The target is an SGNH domain-containing protein from an unclassified Alcanivorax bacterium. Its binding site centres on a β-strand flanked by helices and loops.

Target sequence: MYSKSGQEKIHTQFKSRNETWTALIKENNYRAVVLGGSYAIHYESDSFVHEGERGKGAFGESFRTALRLIEKSGAQAYVIMGSPVLLGINYDCGLMNERFGTDQSCKYPREMHDDKFEGWIDFVANLKNEFPRVTFIDPAAVLCTDDYCYAELDGLPIYHDGNHLNYMGSQEIGRRYIQDFGNPLNALRGN

Starting minibinder, 64 residues: MSEEEIKLNKLMEFFKGLGGEVEIIEVISEDEDDDGITIFLIELNGQKIIVIFYNKSKSFPLPL

This is the structural model for those sequences.
């Protein structure tokens, strides 16, 4: 298990996952690379830490580096942005109203979302300008209007908890995305 | 069901909503590391796609 000297407690044959995927896209000819994650929450909370580096600057430069590597590989880059978090409302508001006769709101003011994620929204706007060939897929575009963000779409609960989509919600967002913005996957054709 | 499987399934449902035909080829992060990164090799409408999912608050999109 460990050396008798005990200086290295961890058997370190593991390769960083970032090293793994960057090697994979250099060695293979993938049609597309999709980046996903809870970026907005971590950007705003300043909770990203890697090898002692932290903060929005380090996050931003790491994100740009990833996008540059994807474009260099010749793959189409996609960024799937995180869904809005529920602010001041419950994910099960509609069920509770129906089952118990409560009067809970299933929507919250868009301003609350925009205020909470102002830094992330600005960062993404800059990324879109810097990387015009990258396709950004934003669930907020389906889940929010100019005035409100919603926990439901036409009576369908979208969230499993205050932060995470349920499975049916994830599928419904995809269907609505096509209706509102066209199919982002169409860019994968003709190559 | 692991967190990675749950996130993969949500992504699969999203692609299905986009009218995509999705097949999992391989999940590389079965030996979960501390980076909070999952790599999915999938086939989407017959095209080989790699998905990089950052699912922990402590991870950067790319190591420095």
């Amino acid at each position: 298990m460990y050396s008798k000297s005990g200086q290295e407690k961890i058997h370190t044959q593991f390769k960083s996952r970032n090293e793994t995927w960057t090697a994979l896209i250099k060695e293979n000819n993938y049609r597309a690379v999709v980046l996903g994650g809870s970026y907005a929450i971590h950007y705003e909370s300043d909770s990203f830490v890697h090898e002692g580096e932290r903060g929005k600057g380090a996050f931003g430069e790491s994100f740009r580096t990833a996008l540059r590597l994807i474009e260099k590989s010749g793959a189409q880059a996609y960024v799937i942005m995180g869904s809005p978090v529920l602010l001041g409302i419950n994910y099960d508001c509609g069920l509770m109203n129906e089952r118990f006769g409560t009067d809970q709101s299933c929507k919250y003011p868009r301003e609350m979302h925009d205020d909470k994620f102002e830094g992330w929204i600005d960062f993404v706007a800059n990324l879109k300008n810097e990387f015009p060939r990258v396709t950004f897929i934003d669930p907020a575009a389906v889940l929010c209007t100019d005035d409100y963000c919603y926990a439901e779409l036409d009576g369908l609960p979208i969230y499993h908890d205050g932060n995470h989509l349920n499975y049916m919600g994830s599928q419904e967002i995809g269907r609505r995305y096509i209706q509102d913005f066209g199919n982002p996957l169409n860019a994968l054709r003709g190559n | 069901m692991s967190e990675e499987e749950i996130k993969l399934n949500k992504l699969m449902e999203f692609f299905k909503g986009l009218g995509g035909e999705v097949e999992i080829i391989e999940v590389i992060s079965e030996d979960e590391d501390d980076d909070g990164i999952t790599i999915f090799l999938i086939e989407l409408n017959g095209q080989k796609i790699i998905v990089i999912f950052y699912n922990k608050s402590k991870s950067f999109p790319l190591p420095l």

All structures and binding effects described here are computed, not measured.

The binder's third strand pairs with the target's backbone from Arg31 to Gly36. Its helix lies against the target's Tyr167, Gly174 and Leu185, while its second strand faces the target helix carrying Arg17 and Trp21. Each variant is made from the parent sequence, the best design so far, and compared with it.

## Variant 1: F53S and S59F

Where F53S and S59F are made, predicted affinity slips. In the binder's third strand, Phe53 rests on the target's Gly36, which serine hardly reaches. Phe59, replacing an unengaged loop serine, only grazes the target's Ile10 and Val49. The new ring may not repay the lost one, though neither mutation is tested alone. Both are dropped.

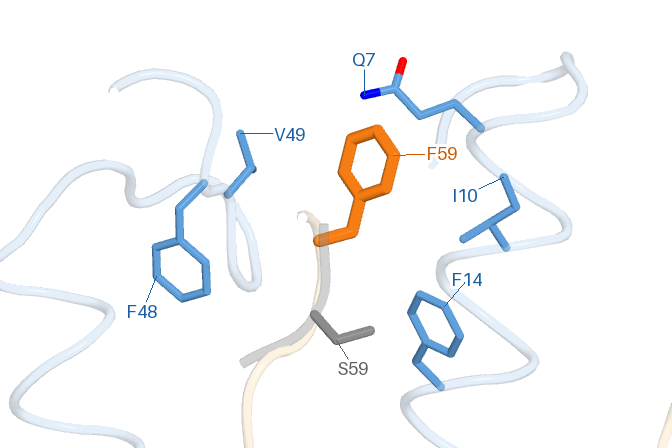
S59F near target Ile10 and Val49, with the old side chain gray, the new one orange and target residues blue. Only one of the repeated predictions is pictured each time, with dashes for its possible hydrogen bonds; the text follows the consensus of the predictions, so the two can differ.

## Variant 2: I37E

I37E appears to impair modelled binding. Ile37, in the binder's second strand, lies against the target's Arg17 and Asn18. Glutamate might seem a natural partner for arginine, but it only skims both residues, suggesting that nonpolar packing serves better here. Isoleucine stays.

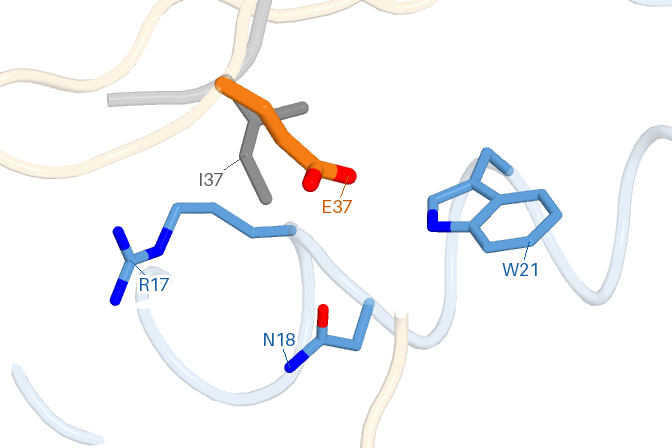
I37E beside target Arg17, Asn18 and Trp21.

## Variant 3: L18W and I52T

In the L18W and I52T variant, predicted recognition of the target is far poorer. In the binder's helix, Trp18 trades the target's Ile178 for Ile137 and Tyr177. In its third strand, Thr52 keeps the backbone pairing but loses the target's Leu35, and the whole binder moves. Added bulk, a hydroxyl in a nonpolar spot, or both could be responsible. Neither mutation is kept.

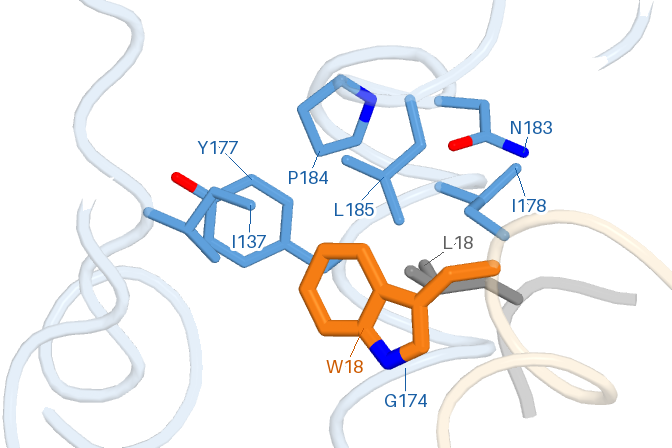
L18W among target Ile137, Tyr177, Ile178, Pro184 and Leu185.

## Variant 4: F14H

With F14H, computed affinity falls. Phe14 projects from the binder's helix onto the target's Ile137, Ile173 and Gly174. The smaller, more polar histidine makes only glancing contacts and probably suits this greasy patch poorly. The parent sequence stands.

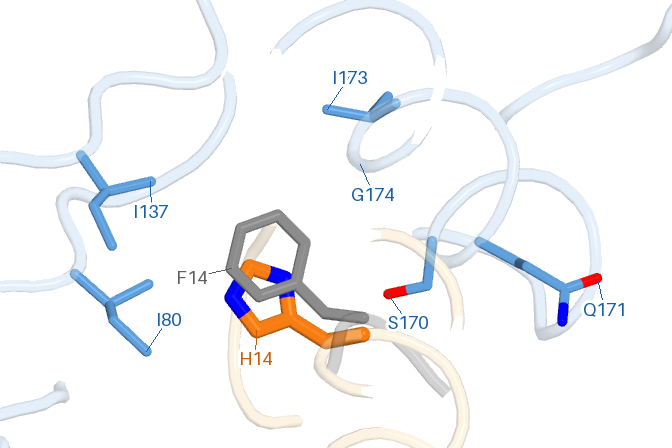
F14H facing target Ile80, Ile137, Ile173 and Gly174.

## Variant 5: G17K

G17K is predicted to impair binding severely. Gly17, in the binder's helix, makes a backbone hydrogen bond with the target's Arg175. Lysine loses that bond and leans on the target's Gln171 and Gly174 as the binder repositions. The close approach may leave no room for a long side chain, and glycine is retained.

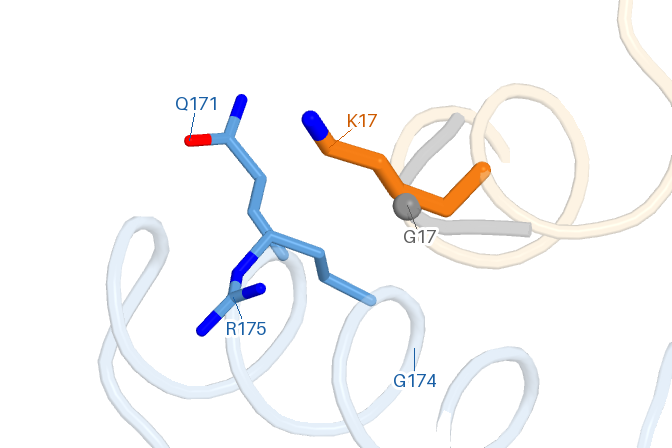
G17K beside target Gln171, Gly174 and Arg175.

## Variant 6: F53Y and S57K

In the F53Y and S57K variant, modelled recognition is intact. The binder's Tyr53 still covers the target's Gly36 and extends to Gly37, consistent with a ring suiting this flat stretch of backbone. In the following loop, Lys57 largely gives up serine's contacts with the target's His42 and Ser47. With no clear gain, neither is adopted.

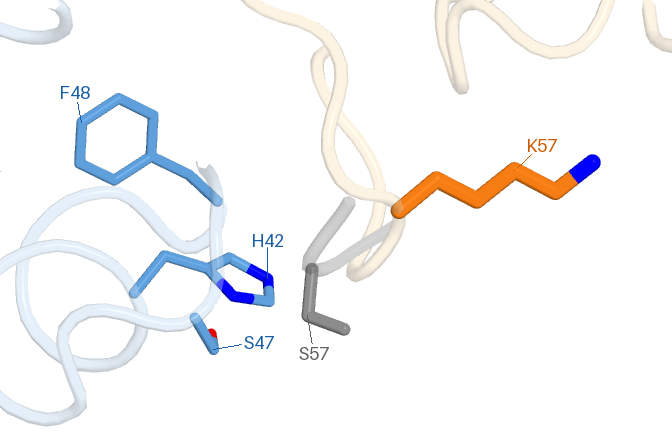
S57K near target His42, Ser47 and Phe48.

## Variant 7: L11F and E13S

Where L11F and E13S are made, expected affinity drops sharply. Both sit in the binder's helix. Phe11 settles against the target's Val34 and Ile80, where leucine only brushes Ile80. Ser13, however, loses glutamate's hydrogen bond to the target's Gln171 and its packing against Tyr167. That loss may matter, although crowding by the new ring cannot be excluded. Both are discarded.

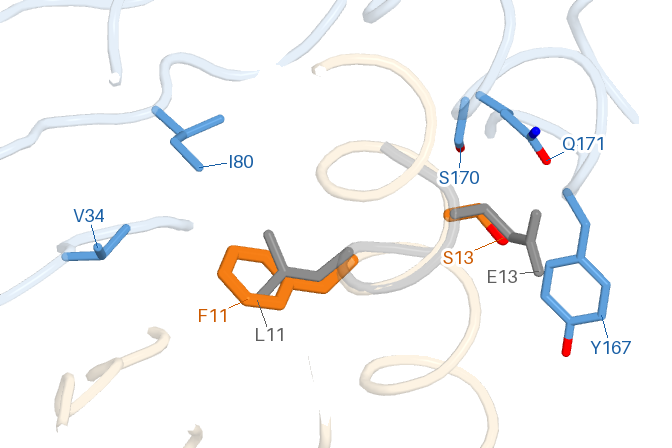
L11F and E13S with target Val34, Ile80, Tyr167 and Gln171.

## Variant 8: I6E

I6E appears to have no real effect on predicted binding. Either side chain at this helix position makes only passing contact with the target's Tyr167, so there seems little to gain or lose. The parent sequence keeps Ile6.

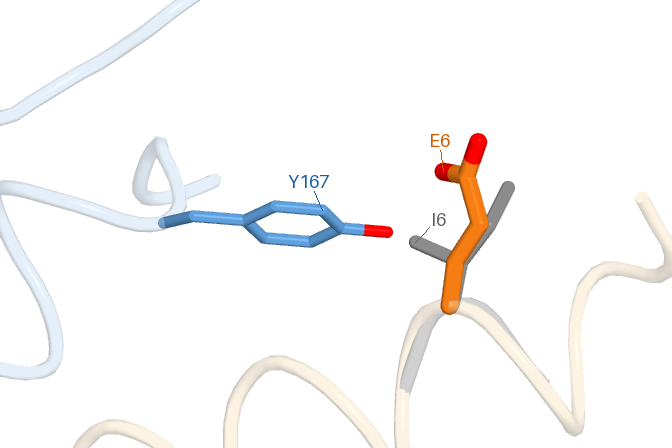
I6E near target Tyr167.

## Variant 9: I28L and L64E

In the I28L and L64E variant, computed recognition holds steady. Binder position 28, in the first strand, stays in faint contact with the target's Leu24. At the binder's tail, Glu64 loses leucine's already weak contacts around the target's His50 and Glu51. Both positions look peripheral here, and neither mutation is carried forward.

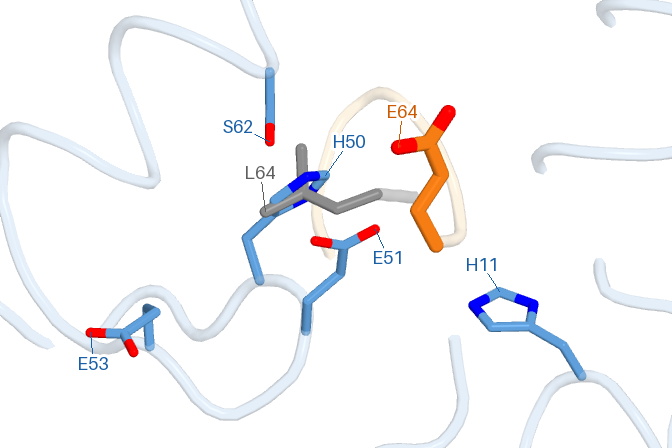
L64E near target His50, Glu51, Glu53 and Ser62.

## Variant 10: I52H and Y54Q

With I52H and Y54Q, both in the pairing strand, predicted affinity declines. The binder's His52 keeps isoleucine's contacts but sets a polar ring against the target's Trp21 and Leu35. Its Gln54 gives up tyrosine's contacts with the target's Asn18, Trp21 and Tyr39, hydrogen bonding to Ser38 and His42 instead. Reduced hydrophobicity at either position could explain the result. Both are dropped.

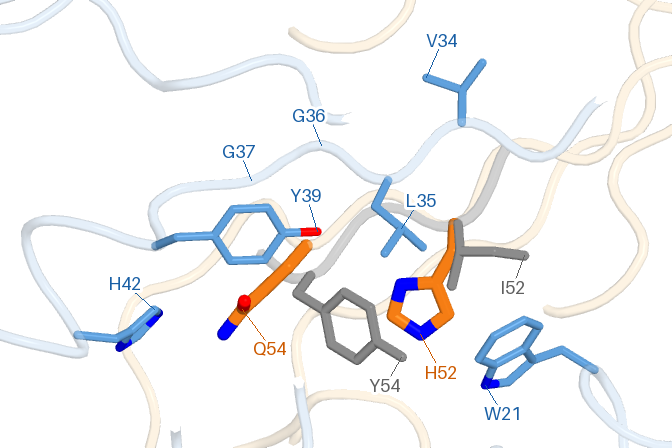
I52H and Y54Q with target Trp21, Leu35, Tyr39 and His42.

## Variant 11: L18S

L18S appears to leave modelled binding about the same. The binder's Leu18 nestles among the target's Gly174, Ile178, Pro184 and Leu185, whereas serine meets Arg189 in an altered binding position. New contacts along the binder's helix, including a hydrogen bond from Asn9 to the backbone of target Tyr167, may compensate. Leucine stays, though it seems dispensable.

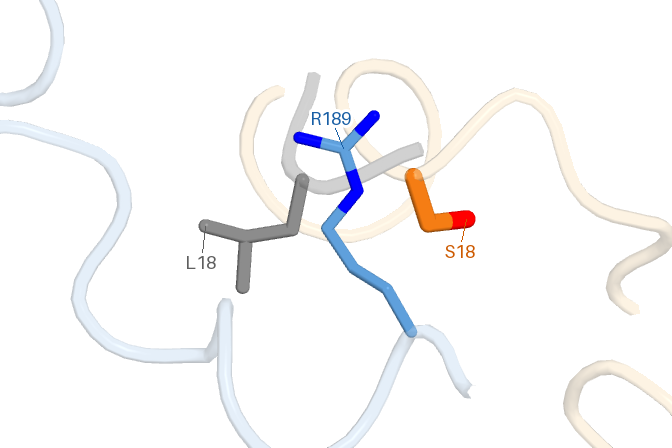
L18S near target Arg189, with the old binder overlaid on the new pose.

## Variant 12: Y54P

In the Y54P variant, predicted recognition is preserved. Proline lacks a backbone NH, and it loses tyrosine's hydrogen bonds with the target's Gly36, Asn18 and Trp21. The binder resettles and its Glu30 bonds to the target's Thr20, but the contacts do not fully explain such tolerance. The parent sequence is unchanged.

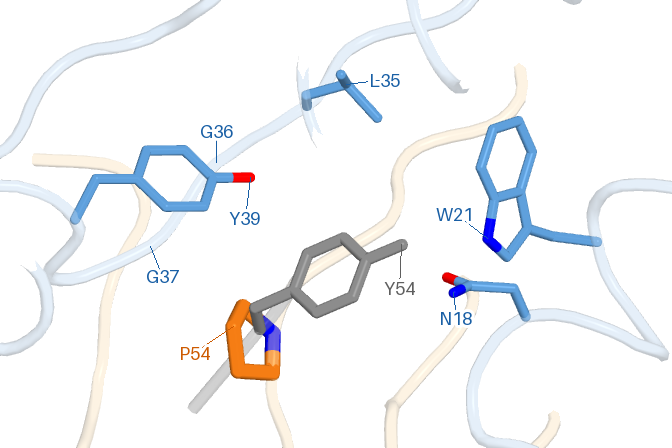
Y54P beside target Asn18, Trp21, Gly36 and Tyr39.

## Variant 13: D33E and S59W

Where the loop mutations D33E and S59W are made, computed affinity falls steeply. The binder's Asp33 forms a salt bridge with the target's Arg17; Glu33 lets go, and nearby Asp31 takes over. The binder's Trp59 scarcely reaches the target's His11 and Val49. These modest changes do not account for so large a drop. Neither mutation is kept.

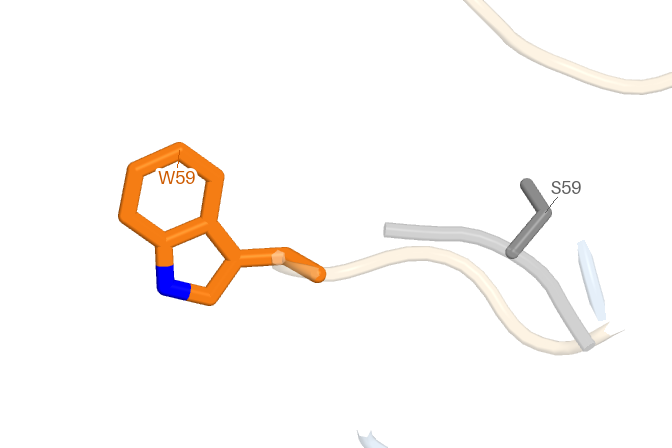
S59W with the old binder overlaid on the new pose and no target residue close enough to draw.

## Variant 14: S29A and I52V

S29A and I52V together appear to improve predicted binding. In the binder's first strand, Ala29 sits against the target's Arg17, which serine only grazes. The binder's Val52 preserves the backbone pairing and the contacts with target Trp21 and Leu35. Alanine may suit arginine's nonpolar stem, while valine favors strands and, unlike threonine or histidine, is wholly nonpolar. The credit cannot be divided, and both enter the parent sequence.

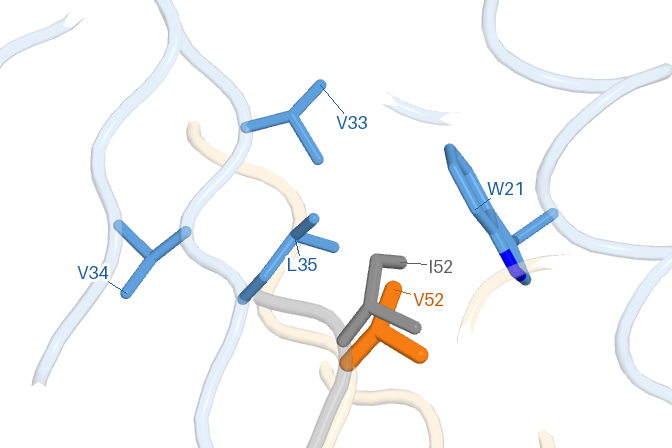
I52V among target Trp21, Val33, Val34 and Leu35.

## Variant 15: K10E

In the K10E variant, modelled recognition is better than in the updated parent. In the binder's helix, Glu10 still hydrogen bonds to the backbone of target Leu165 but sheds lysine's contacts with His160 and Tyr167. Meanwhile, the binder's Glu3 and Ile6 engage the target's His164, so the benefit may come from better seating of the start of the helix. K10E is carried forward.

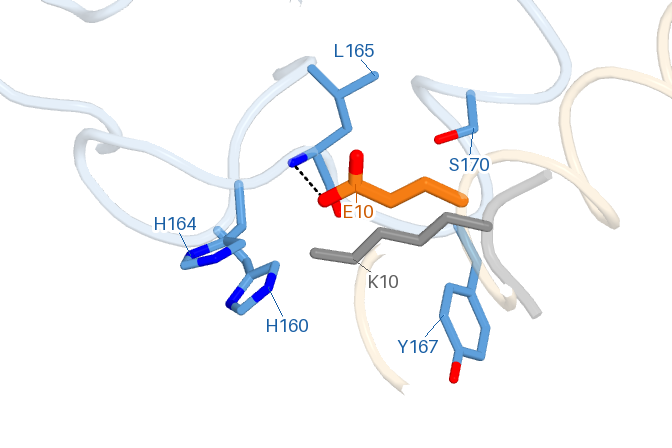
K10E near target His160, His164, Leu165 and Tyr167.

## Variant 16: D35E

Where D35E is made, expected affinity is preserved. Either acid in this binder loop touches the target's Arg17 and hydrogen bonds to its backbone. The longer glutamate also reaches the target's Ser16, to no clear advantage, so aspartate stays.

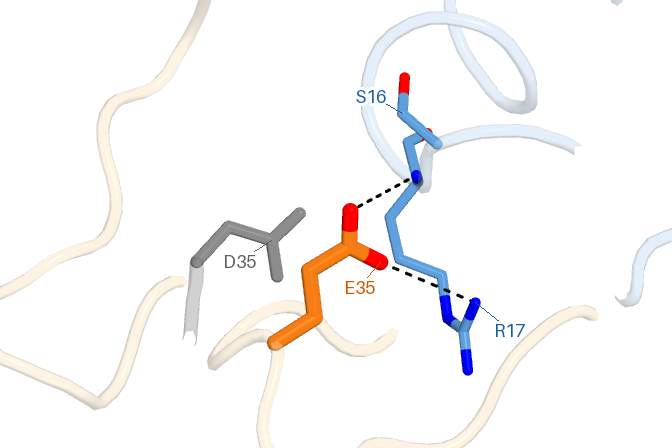
D35E beside target Ser16 and Arg17.

## Variant 17: E30D

E30D appears to make little difference to computed binding. The binder's loop residue Glu30 bonds through its backbone to the target's Arg17, which aspartate only brushes. That bond probably contributes little, and the mutation is not adopted.

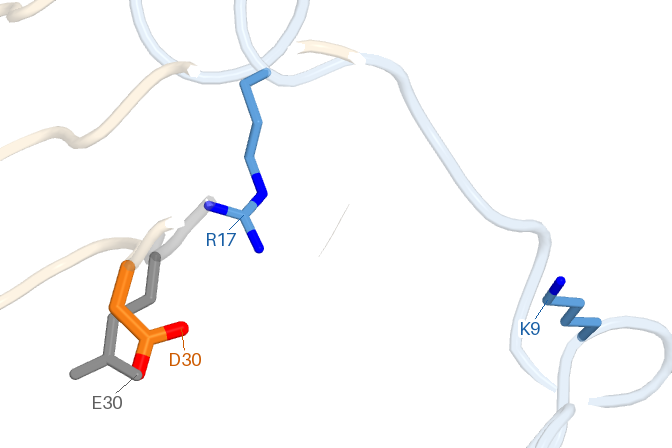
E30D near target Lys9 and Arg17.

## What this target wants

The best design carries S29A, I52V and K10E. It is predicted to bind better than the starting sequence, with a confidently modelled interface.

Final sequence: MSEEEIKLNELMEFFKGLGGEVEIIEVIAEDEDDDGITIFLIELNGQKIIVVFYNKSKSFPLPL

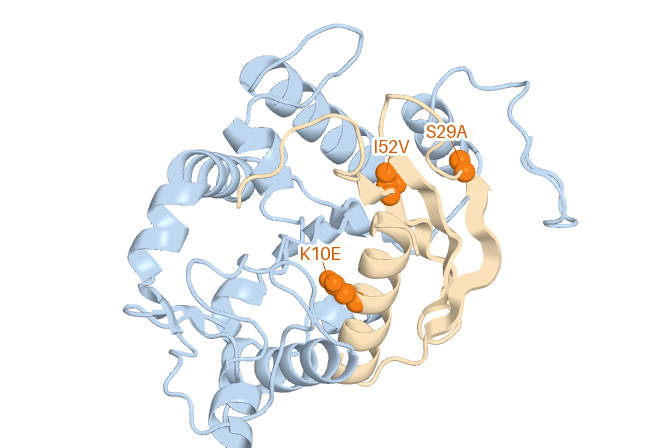
The final complex, with the target pale blue, the binder pale orange and the side chains changed by K10E, S29A and I52V as orange spheres.

The predictions favor a binder strand, positions 48 to 54, paired with the target's backbone from Arg31 to Ser38. A compact nonpolar residue at binder position 52 suits the target's Trp21 and Leu35, and an aromatic ring at 53 covers its Gly36. Against the target's Arg17, they favor nonpolar Ile37 and, in combination with Val52, Ala29.

In the binder's helix, the models prefer glutamate at 10, hydrophobic Phe14 against the target's Ile137 and Ile173, and tiny Gly17 beside its Arg175. The binder's Glu13, bonded to target Gln171, also looks worth keeping. Binder positions 18 and 54 tolerate some drastic changes despite their extensive contacts.

The clearest things to avoid, by these predictions, are lysine at 17, histidine at 14 and glutamate at 37. Polar residues at 52, large aromatics at 11, 18 or 59, serine at 13 or 53, and glutamate at 33 also warrant caution, although that evidence comes only from paired mutations.